Designing a minibinder against a Bacillaceae PAS domain-containing protein

The target is a PAS domain-containing protein from Bacillaceae: MHEISITHLISMLIHDFENVHGKIRFEVKKISNSFIFTNVNQMMLDTLKLKREDIIGKTYSELPITQDLADKIPAIYDKAWNGQEMLQFISPKTNENVCLVVAIRPILKNGKTDRLIGCCVPIDVKQLGGYYLPHFDQ

The starting binder is: MSKRRIYELKKKLYIESYRALHRAGVEGNGQDVPVEIELEEEYTEEEYEVLARAAEEAPARLVPRR

Backbone model:
């Protein structure tokens, strides 16, 4: 029996990417009611073509992203903070050749959300064939 | 066949499955909608075997090209 699960497709894609290429990941904490980027690995920095200081300590409104994405992130991060795995697609301004598929999920400590972790797969924009991947509400 | 090539084949299948679901109007989890995917390129027999195995894990069915 097969149920179609968009979340499952994206999970398989992320899993397969990480097995072959390594992890592209970032972490976010909620500090004084703001979501702050607190960790990013080198492969994420290489993919974004950014330096660590361009991301760590910043809010999403301080990153070089489109306004459309910046407007959507608060609801996505709020839902993820409350326990829901969320999917997101990012077109970084600093690397126009790439679209990132991102799964964002909470990490719990003592039954409470401690931080969010984002796990990413880069997709060459040419492979999208003129389509972009829509956001999913889960 | 290299691990990178296997990943690229699986990635293409997952992206095309996603596009087919989107065209069929699937917007979330839990819908049982069979989709068929016609791959745009010719692949070797070994490559087709990789795609066929990956399709068993995805909600998609490969359509023979030849």

All structures and binding effects described here are computed predictions, and none has been measured in an experiment.

The first step is Y14K, which replaces an aromatic ring in the binder's first helix with a flexible, positively charged side chain. The starting design cannot be placed reliably on the target, so Tyr14 has no contacts to report. With Y14K, predicted binding comes out weaker than for the start, which remains the current lead. The variant cannot be placed either, so the structures offer no explanation.

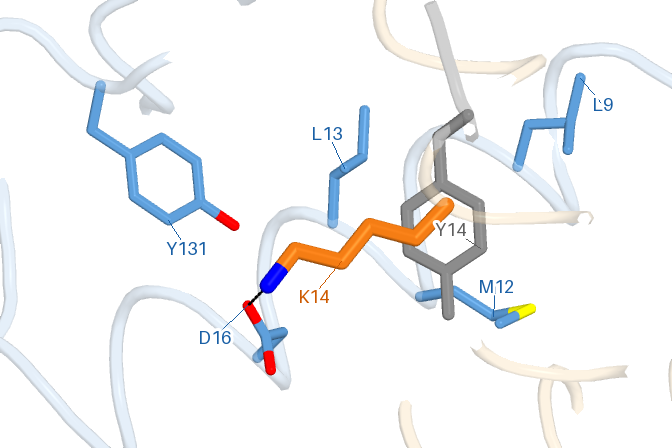
Y14K near target Leu9, Met12, Leu13 and Asp16, with the old side chain gray, the new one orange and target residues blue. Throughout, dashed lines are the polar contacts of just the one model drawn; some don't hold up in repeat predictions, and the text doesn't count them.

K10Y makes the opposite swap one helical turn earlier, where the contacts of Lys10 are likewise unknown. If you make K10Y in this binder, predicted binding goes down. The binding mode stays uncertain, leaving no contact to blame, and Lys10 is kept.

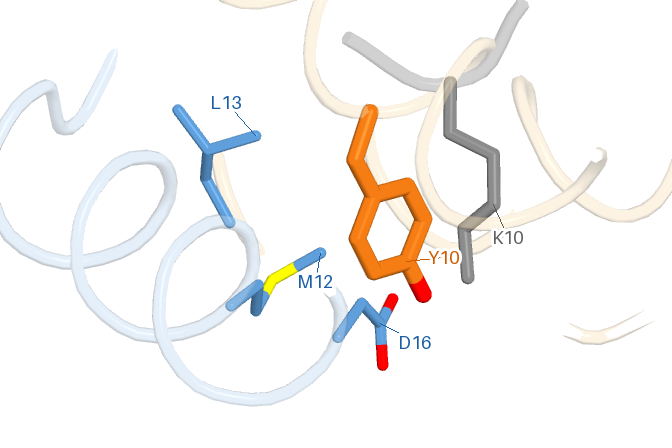
K10Y beside target Met12, Leu13 and Asp16.

R4W+K11T removes two positive charges from the first helix, again at residues with no assignable partners. The binder bearing both changes is predicted to underperform the current lead, so they are dropped. It has no dependable position on the target, and the loss could come from either change.

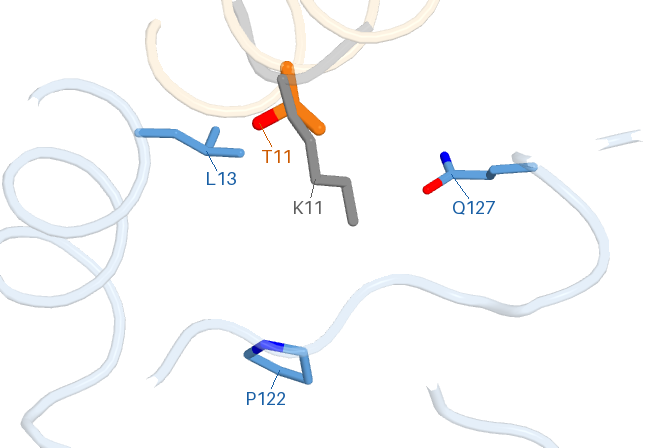
The K11T change with target Leu13, Pro122 and Gln127.

R4E+D32K reverses two charges, one near the start of the first helix and one in the loop after it. Neither old residue has known contacts. The pair is a predicted gain for binding and becomes the current lead. The binder now takes a well-defined position, with Glu4 against target Val20 and Lys32 against target Glu3, Ile4 and Ser5. A lysine plausibly suits the neighborhood of acidic Glu3 better than an aspartate does, but the two changes are not tested separately.

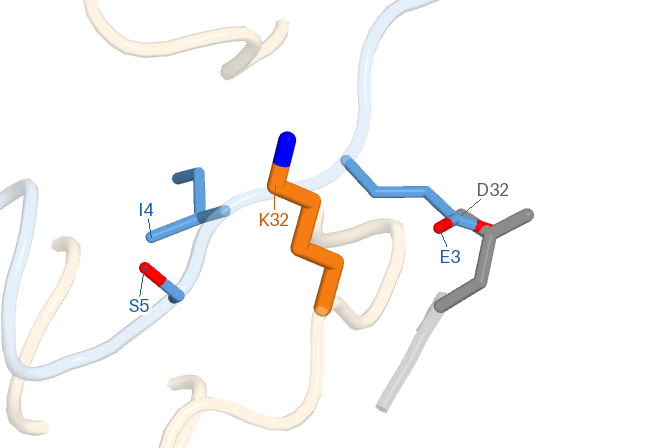
D32K next to target Glu3, Ile4 and Ser5.

Next comes R19K+E27S. Arg19, in the binder's first helix, hydrogen bonds to the backbone of target Leu128, while loop residue Glu27 only grazes target Phe136, Asp137 and Gln138. This variant is predicted to stick about as well as the current lead, and it is not adopted. Lys19 bonds to the backbone of target Gln127 and rests on Leu128 and Tyr131, so it seems able to do much the same job as arginine. Ser27 just brushes target Phe136. Elsewhere, some hydrogen bonds are lost and some packing is gained.

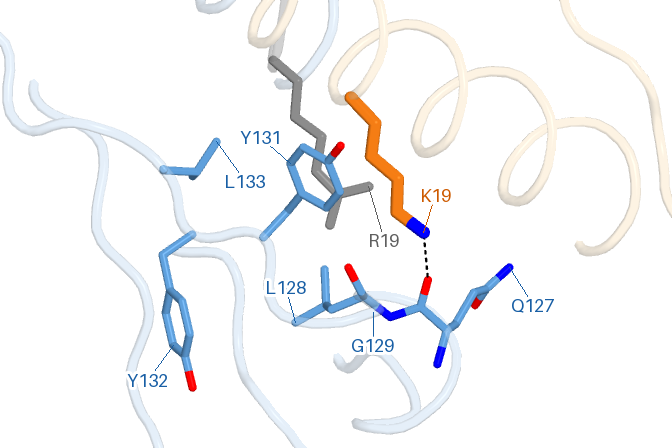
R19K among target Gln127, Leu128, Tyr131 and Leu133.

Y18R+E27D shortens the lightly engaged Glu27 and replaces Tyr18 in the first helix. That ring sits against target Phe89, Leu133, Pro134 and Phe136 and hydrogen bonds to the Pro134 backbone. With Y18R+E27D, modelled binding comes out about equal, so the current lead stands. The binder shifts, Arg18 lies against target Ile6, Pro134 and Phe136, and Asp27 has no lasting contact. Arginine's long side chain may replace part of the ring's packing.

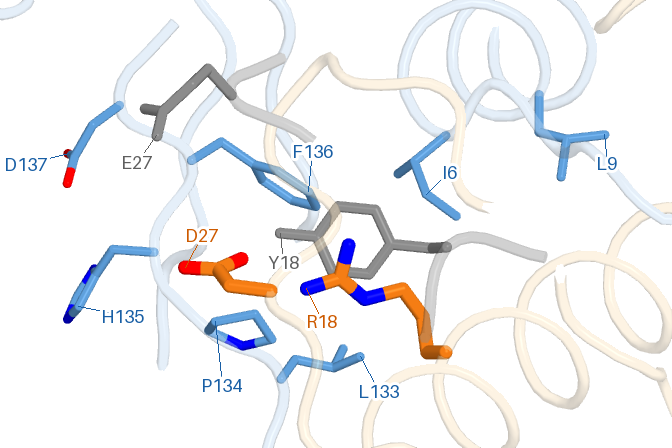
Y18R+E27D with target Ile6, Pro134, Phe136 and Asp137.

Y14H puts a smaller, more polar ring in the first helix. In the current lead, Tyr14 lies across Leu9, Met12, Leu13 and Asp16 of a target helix and hydrogen bonds to Asp16. If you make Y14H, predicted binding goes down sharply, and the change is rejected. The variant no longer docks convincingly. Tyrosine probably fits because its ring covers the nonpolar residues while its hydroxyl reaches the acid, a combination that neither histidine nor the earlier lysine reproduces.

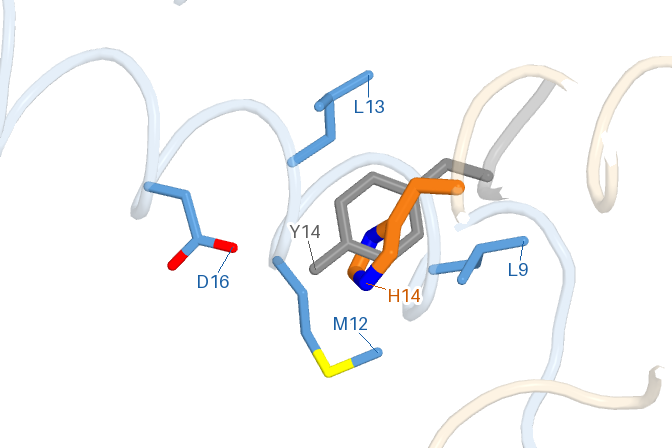
Y14H facing target Leu9, Met12, Leu13 and Asp16.

R19I exchanges the arginine that bonds to the backbone of target Leu128 for a branched hydrocarbon. The binder bearing R19I is predicted to fall far short of the current lead, so Arg19 stays. No reliable complex emerges. Unlike arginine and lysine, isoleucine has no side-chain donor to offer a backbone carbonyl, which is a likely cause.

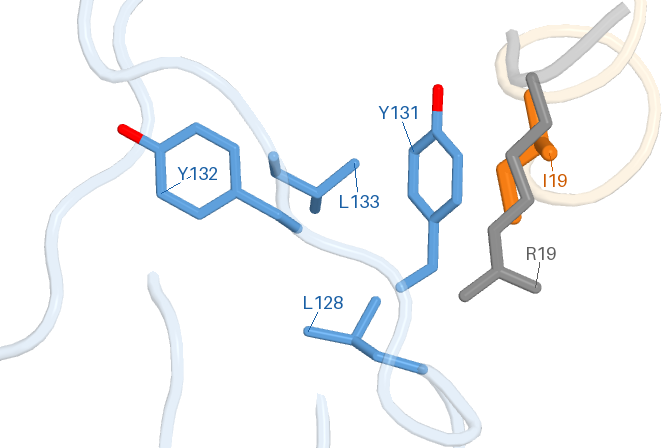
R19I beside target Leu128, Tyr131, Tyr132 and Leu133.

P34Y alters a loop proline that rests on Met1 and Glu3 at the target's N-terminus. The change is a predicted loss for binding and is set aside. The placement becomes uncertain, so Tyr34 has no contacts to interpret. Proline restricts the backbone and may help hold this part of the loop in shape.

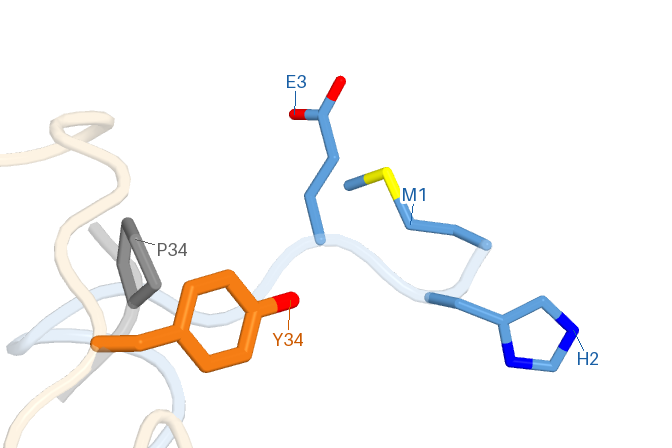
P34Y near target Met1, His2 and Glu3.

E27K reverses the charge of the loop residue that skims target Phe136, Asp137 and Gln138. The binder bearing E27K is predicted to stick better and takes over as the current lead. Lys27 itself still makes only glancing contact with target Phe136 and Asp137. Binder Tyr18 picks up target Ile6 and binder Gln31 forms a backbone hydrogen bond with target Ile4, while Lys32 leaves target Ile4 and Ser5. Attraction to Asp137 in place of repulsion could explain the gain, since charges interact without packing closely.

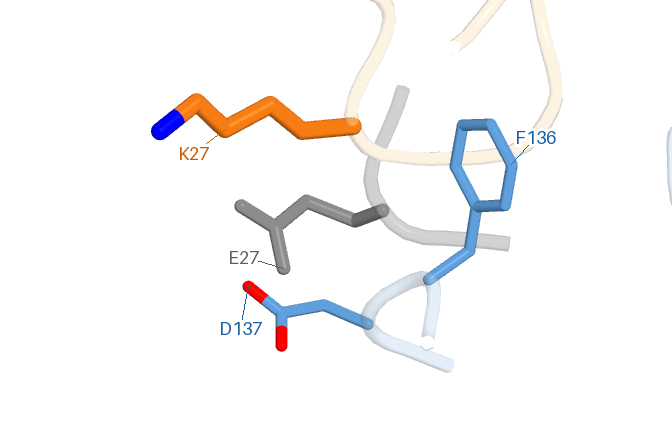
E27K alongside target Phe136 and Asp137.

Y18G removes the side chain that now touches target Ile6, Phe89, Leu133, Pro134 and Phe136 and bonds to the Pro134 backbone. With Y18G, computed binding comes out much weaker, and Tyr18 is retained. The binder moves, and Gly18 makes only a backbone hydrogen bond to target Tyr131. Given that arginine is tolerated alongside E27D, the likely problem is lost bulk, perhaps compounded by glycine's tendency to destabilize helices.

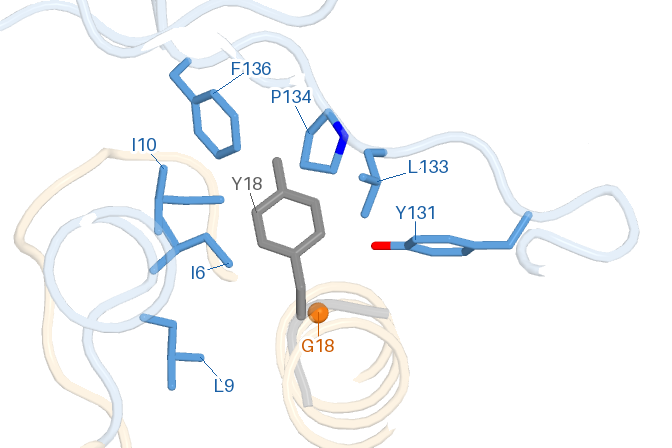
Y18G amid target Ile6, Tyr131, Leu133, Pro134 and Phe136.

K27Y puts an aromatic ring where the loop lysine lightly touches target Phe136 and Asp137. If you make K27Y, predicted binding drops steeply, so the lead keeps its lysine. The variant has no trustworthy binding mode. Lost charge may be only part of the reason, because earlier designs dock with glutamate, serine or aspartate here.

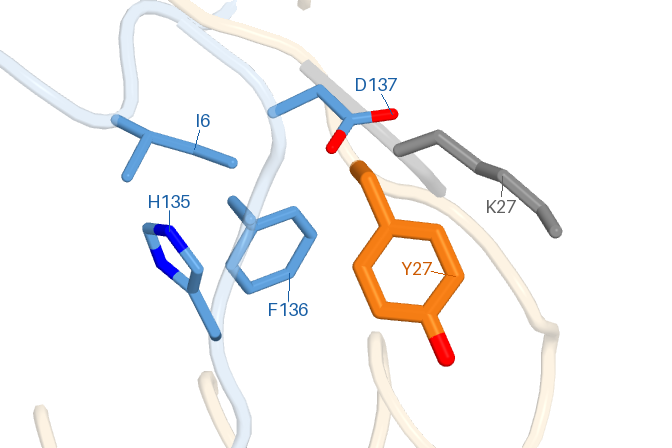
K27Y with target Ile6, His135, Phe136 and Asp137.

K27F replaces the same lysine, at the edge of target Phe136 and Asp137, with a ring lacking the hydroxyl. This binder is predicted to underperform the current lead by a wide margin and is discarded. Phe27 does pack against target Phe136, and Arg19 adds contact with target Tyr131, so the contacts do not account for the loss. Together, the two aromatic variants suggest that a large ring suits this loop position poorly.

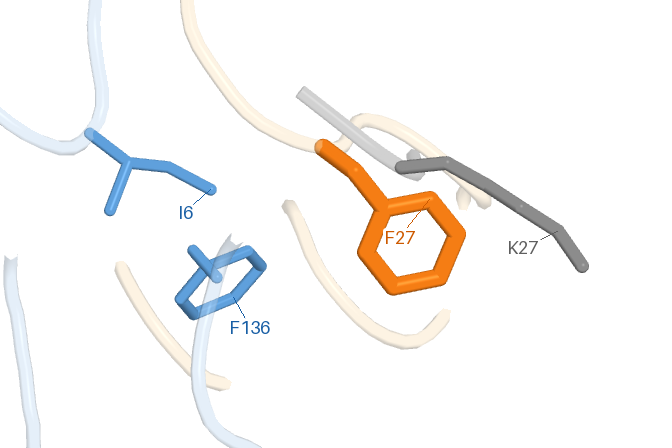
K27F near target Ile6 and Phe136.

P59G loosens the loop just after the binder's second helix, where Pro59 lies against target Ile4 and Leu9. P59G is a gain for predicted binding and is carried forward. Gly59 only brushes target His2, Glu3 and Ile4, but other contacts rearrange. Binder Leu21 meets target Ile6, Lys32 regains target Ile4, and Gly28 forms a backbone hydrogen bond with target Asp137. The bonds from Asn29 to target Thr7 and from Gln31 to target Ile4 disappear. A small, flexible residue may let the rest of the binder settle more comfortably.

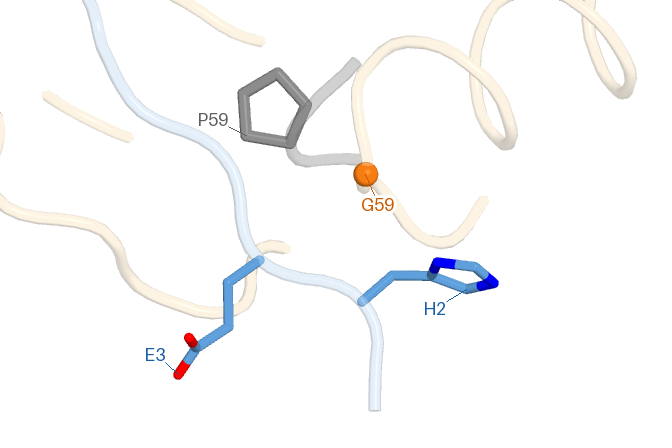
P59G next to target His2 and Glu3.

Y18F+G28A removes the hydroxyl from Tyr18, which bonds to the target Pro134 backbone within its nonpolar cluster, and adds a methyl to Gly28, whose backbone pairs with target Asp137. The variant is expected to stick as well as the current lead, and neither change is kept. Phe18 moves onto target Leu9, Ile10 and Leu13, Ala28 retains only faint contacts, and Arg19 gains a bond to the backbone of target Gln127. The new interactions may roughly offset the lost ones.

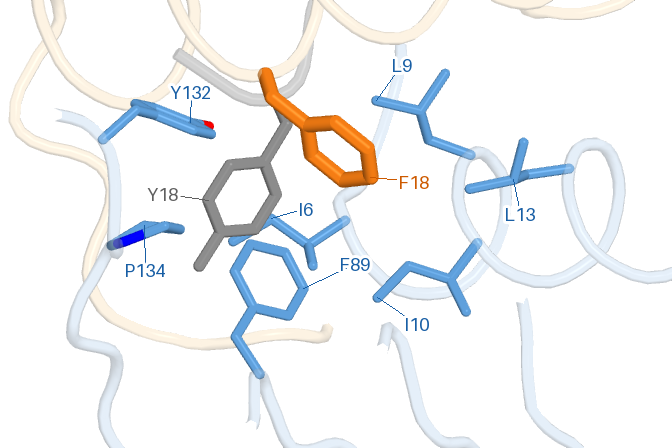
Y18F among target Leu9, Ile10, Leu13, Phe89 and Pro134.

Y18F+R19V changes neighboring helix residues that bond to the target backbone at Pro134 and Leu128, respectively. With this pair, predicted binding comes out weaker, leaving the current lead in place. Phe18 contacts target Leu9 and Leu133, Val19 leans on target Tyr131, and neither hydrogen bond survives. Valine is the likelier culprit, since it lacks a donor just as isoleucine does, though this step does not isolate it.

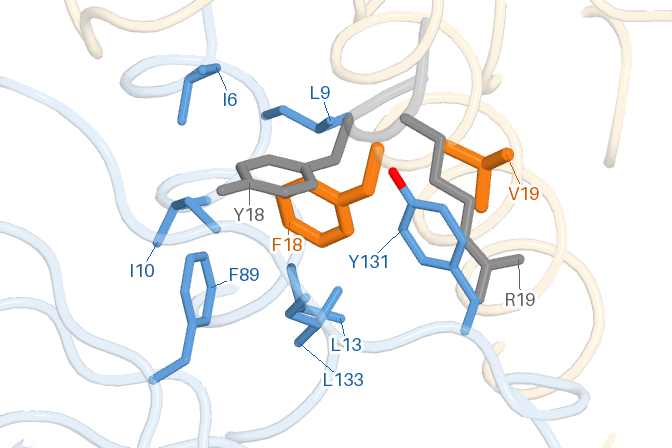
Y18F+R19V with target Leu9, Phe89, Tyr131 and Leu133.

N29A trims a loop asparagine that has no persistent contact with the target in the current lead. If you make N29A, predicted binding goes up, and this variant becomes the current lead. Ala29 makes backbone hydrogen bonds with target Ile6, Thr7 and Asp137 and nestles against Phe136, linking segments from both ends of the target chain. Along the first helix, Tyr7, Lys11 and Ile15 gain packing on target Leu13, Ile123 and Gln127, respectively, although Tyr18 leaves target Pro134 and Glu8 loses its bond to Gln127. The smaller side chain probably lets the loop approach closely enough for its backbone to pair.

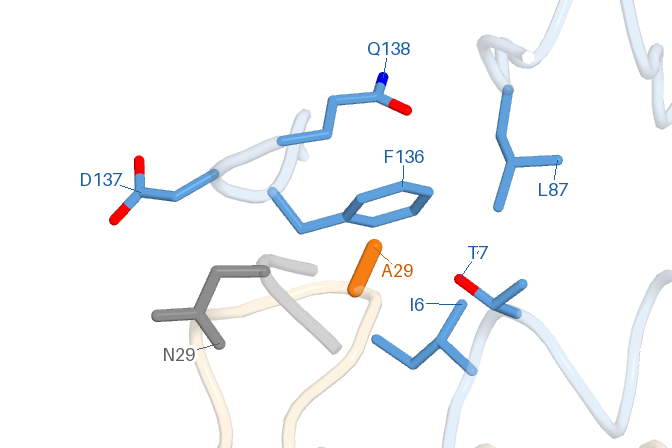
N29A beside target Ile6, Thr7, Phe136 and Asp137.

V33K places a long, charged side chain at a loop position whose backbone hydrogen bonds with that of target Ile4. The binder bearing V33K is predicted to underperform the current lead, so Val33 stays. Lys33 hardly reaches target Ile4, and binder Gln31 takes over the backbone bond. Lys11, Tyr14 and Arg19 each lose some packing, while Tyr18 regains target Pro134. Valine's preference for an extended backbone may help keep this stretch aligned with the target.

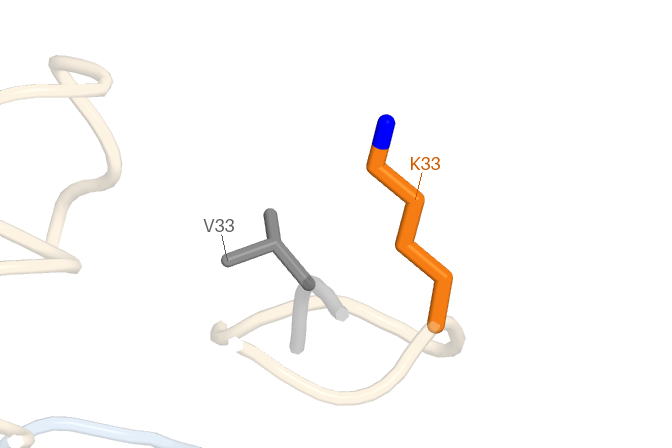
V33K in the binder, with no target residue close enough to be drawn.

The best design overall carries R4E+E27K+N29A+D32K+P59G. It has a confidently modelled interface and is predicted to bind far better than the start. Its sequence is: MSKERIYELKKKLYIESYRALHRAGVKGAGQKVPVEIELEEEYTEEEYEVLARAAEEAGARLVPRR

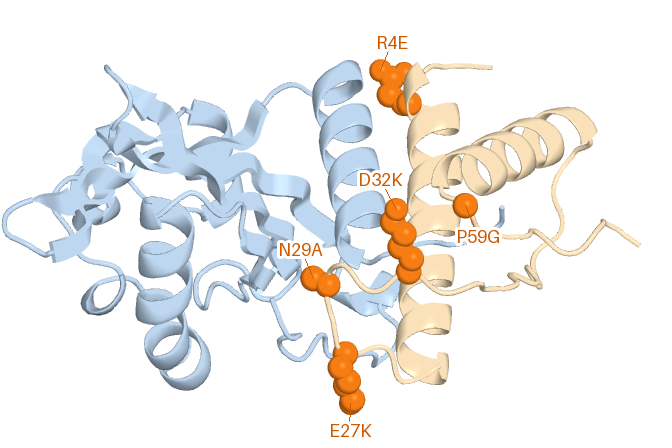
The final complex, with the target pale blue, the binder pale orange and side chains that differ from the start as orange spheres.

Against this target, the predictions favor a binder helix that presents large side chains to a mostly nonpolar surface. Binder Tyr7 covers target Leu13, Phe17 and Val20, and Tyr14 covers target Leu9, Met12 and Leu13. Target Asp16 takes a hydrogen bond from Tyr14 and a salt bridge from Lys10. Position 18 appears to need bulk, with phenylalanine and arginine each tolerated in a paired change. Position 19 favors a long, positively charged donor that reaches the target backbone at Gln127 or Leu128.

In the binder's loops, the predictions favor residues that allow backbone pairing with the target's two ends: lysine at 27 near target Asp137, alanine at 29, valine at 33 and glycine at 59, with proline retained at 34. Glu4 and Lys32 are supported only as a pair. The changes to avoid, by these predictions, are tyrosine at 10 or 34, lysine or histidine at 14, glycine at 18, branched nonpolar residues at 19, aromatic rings at 27 and lysine at 33.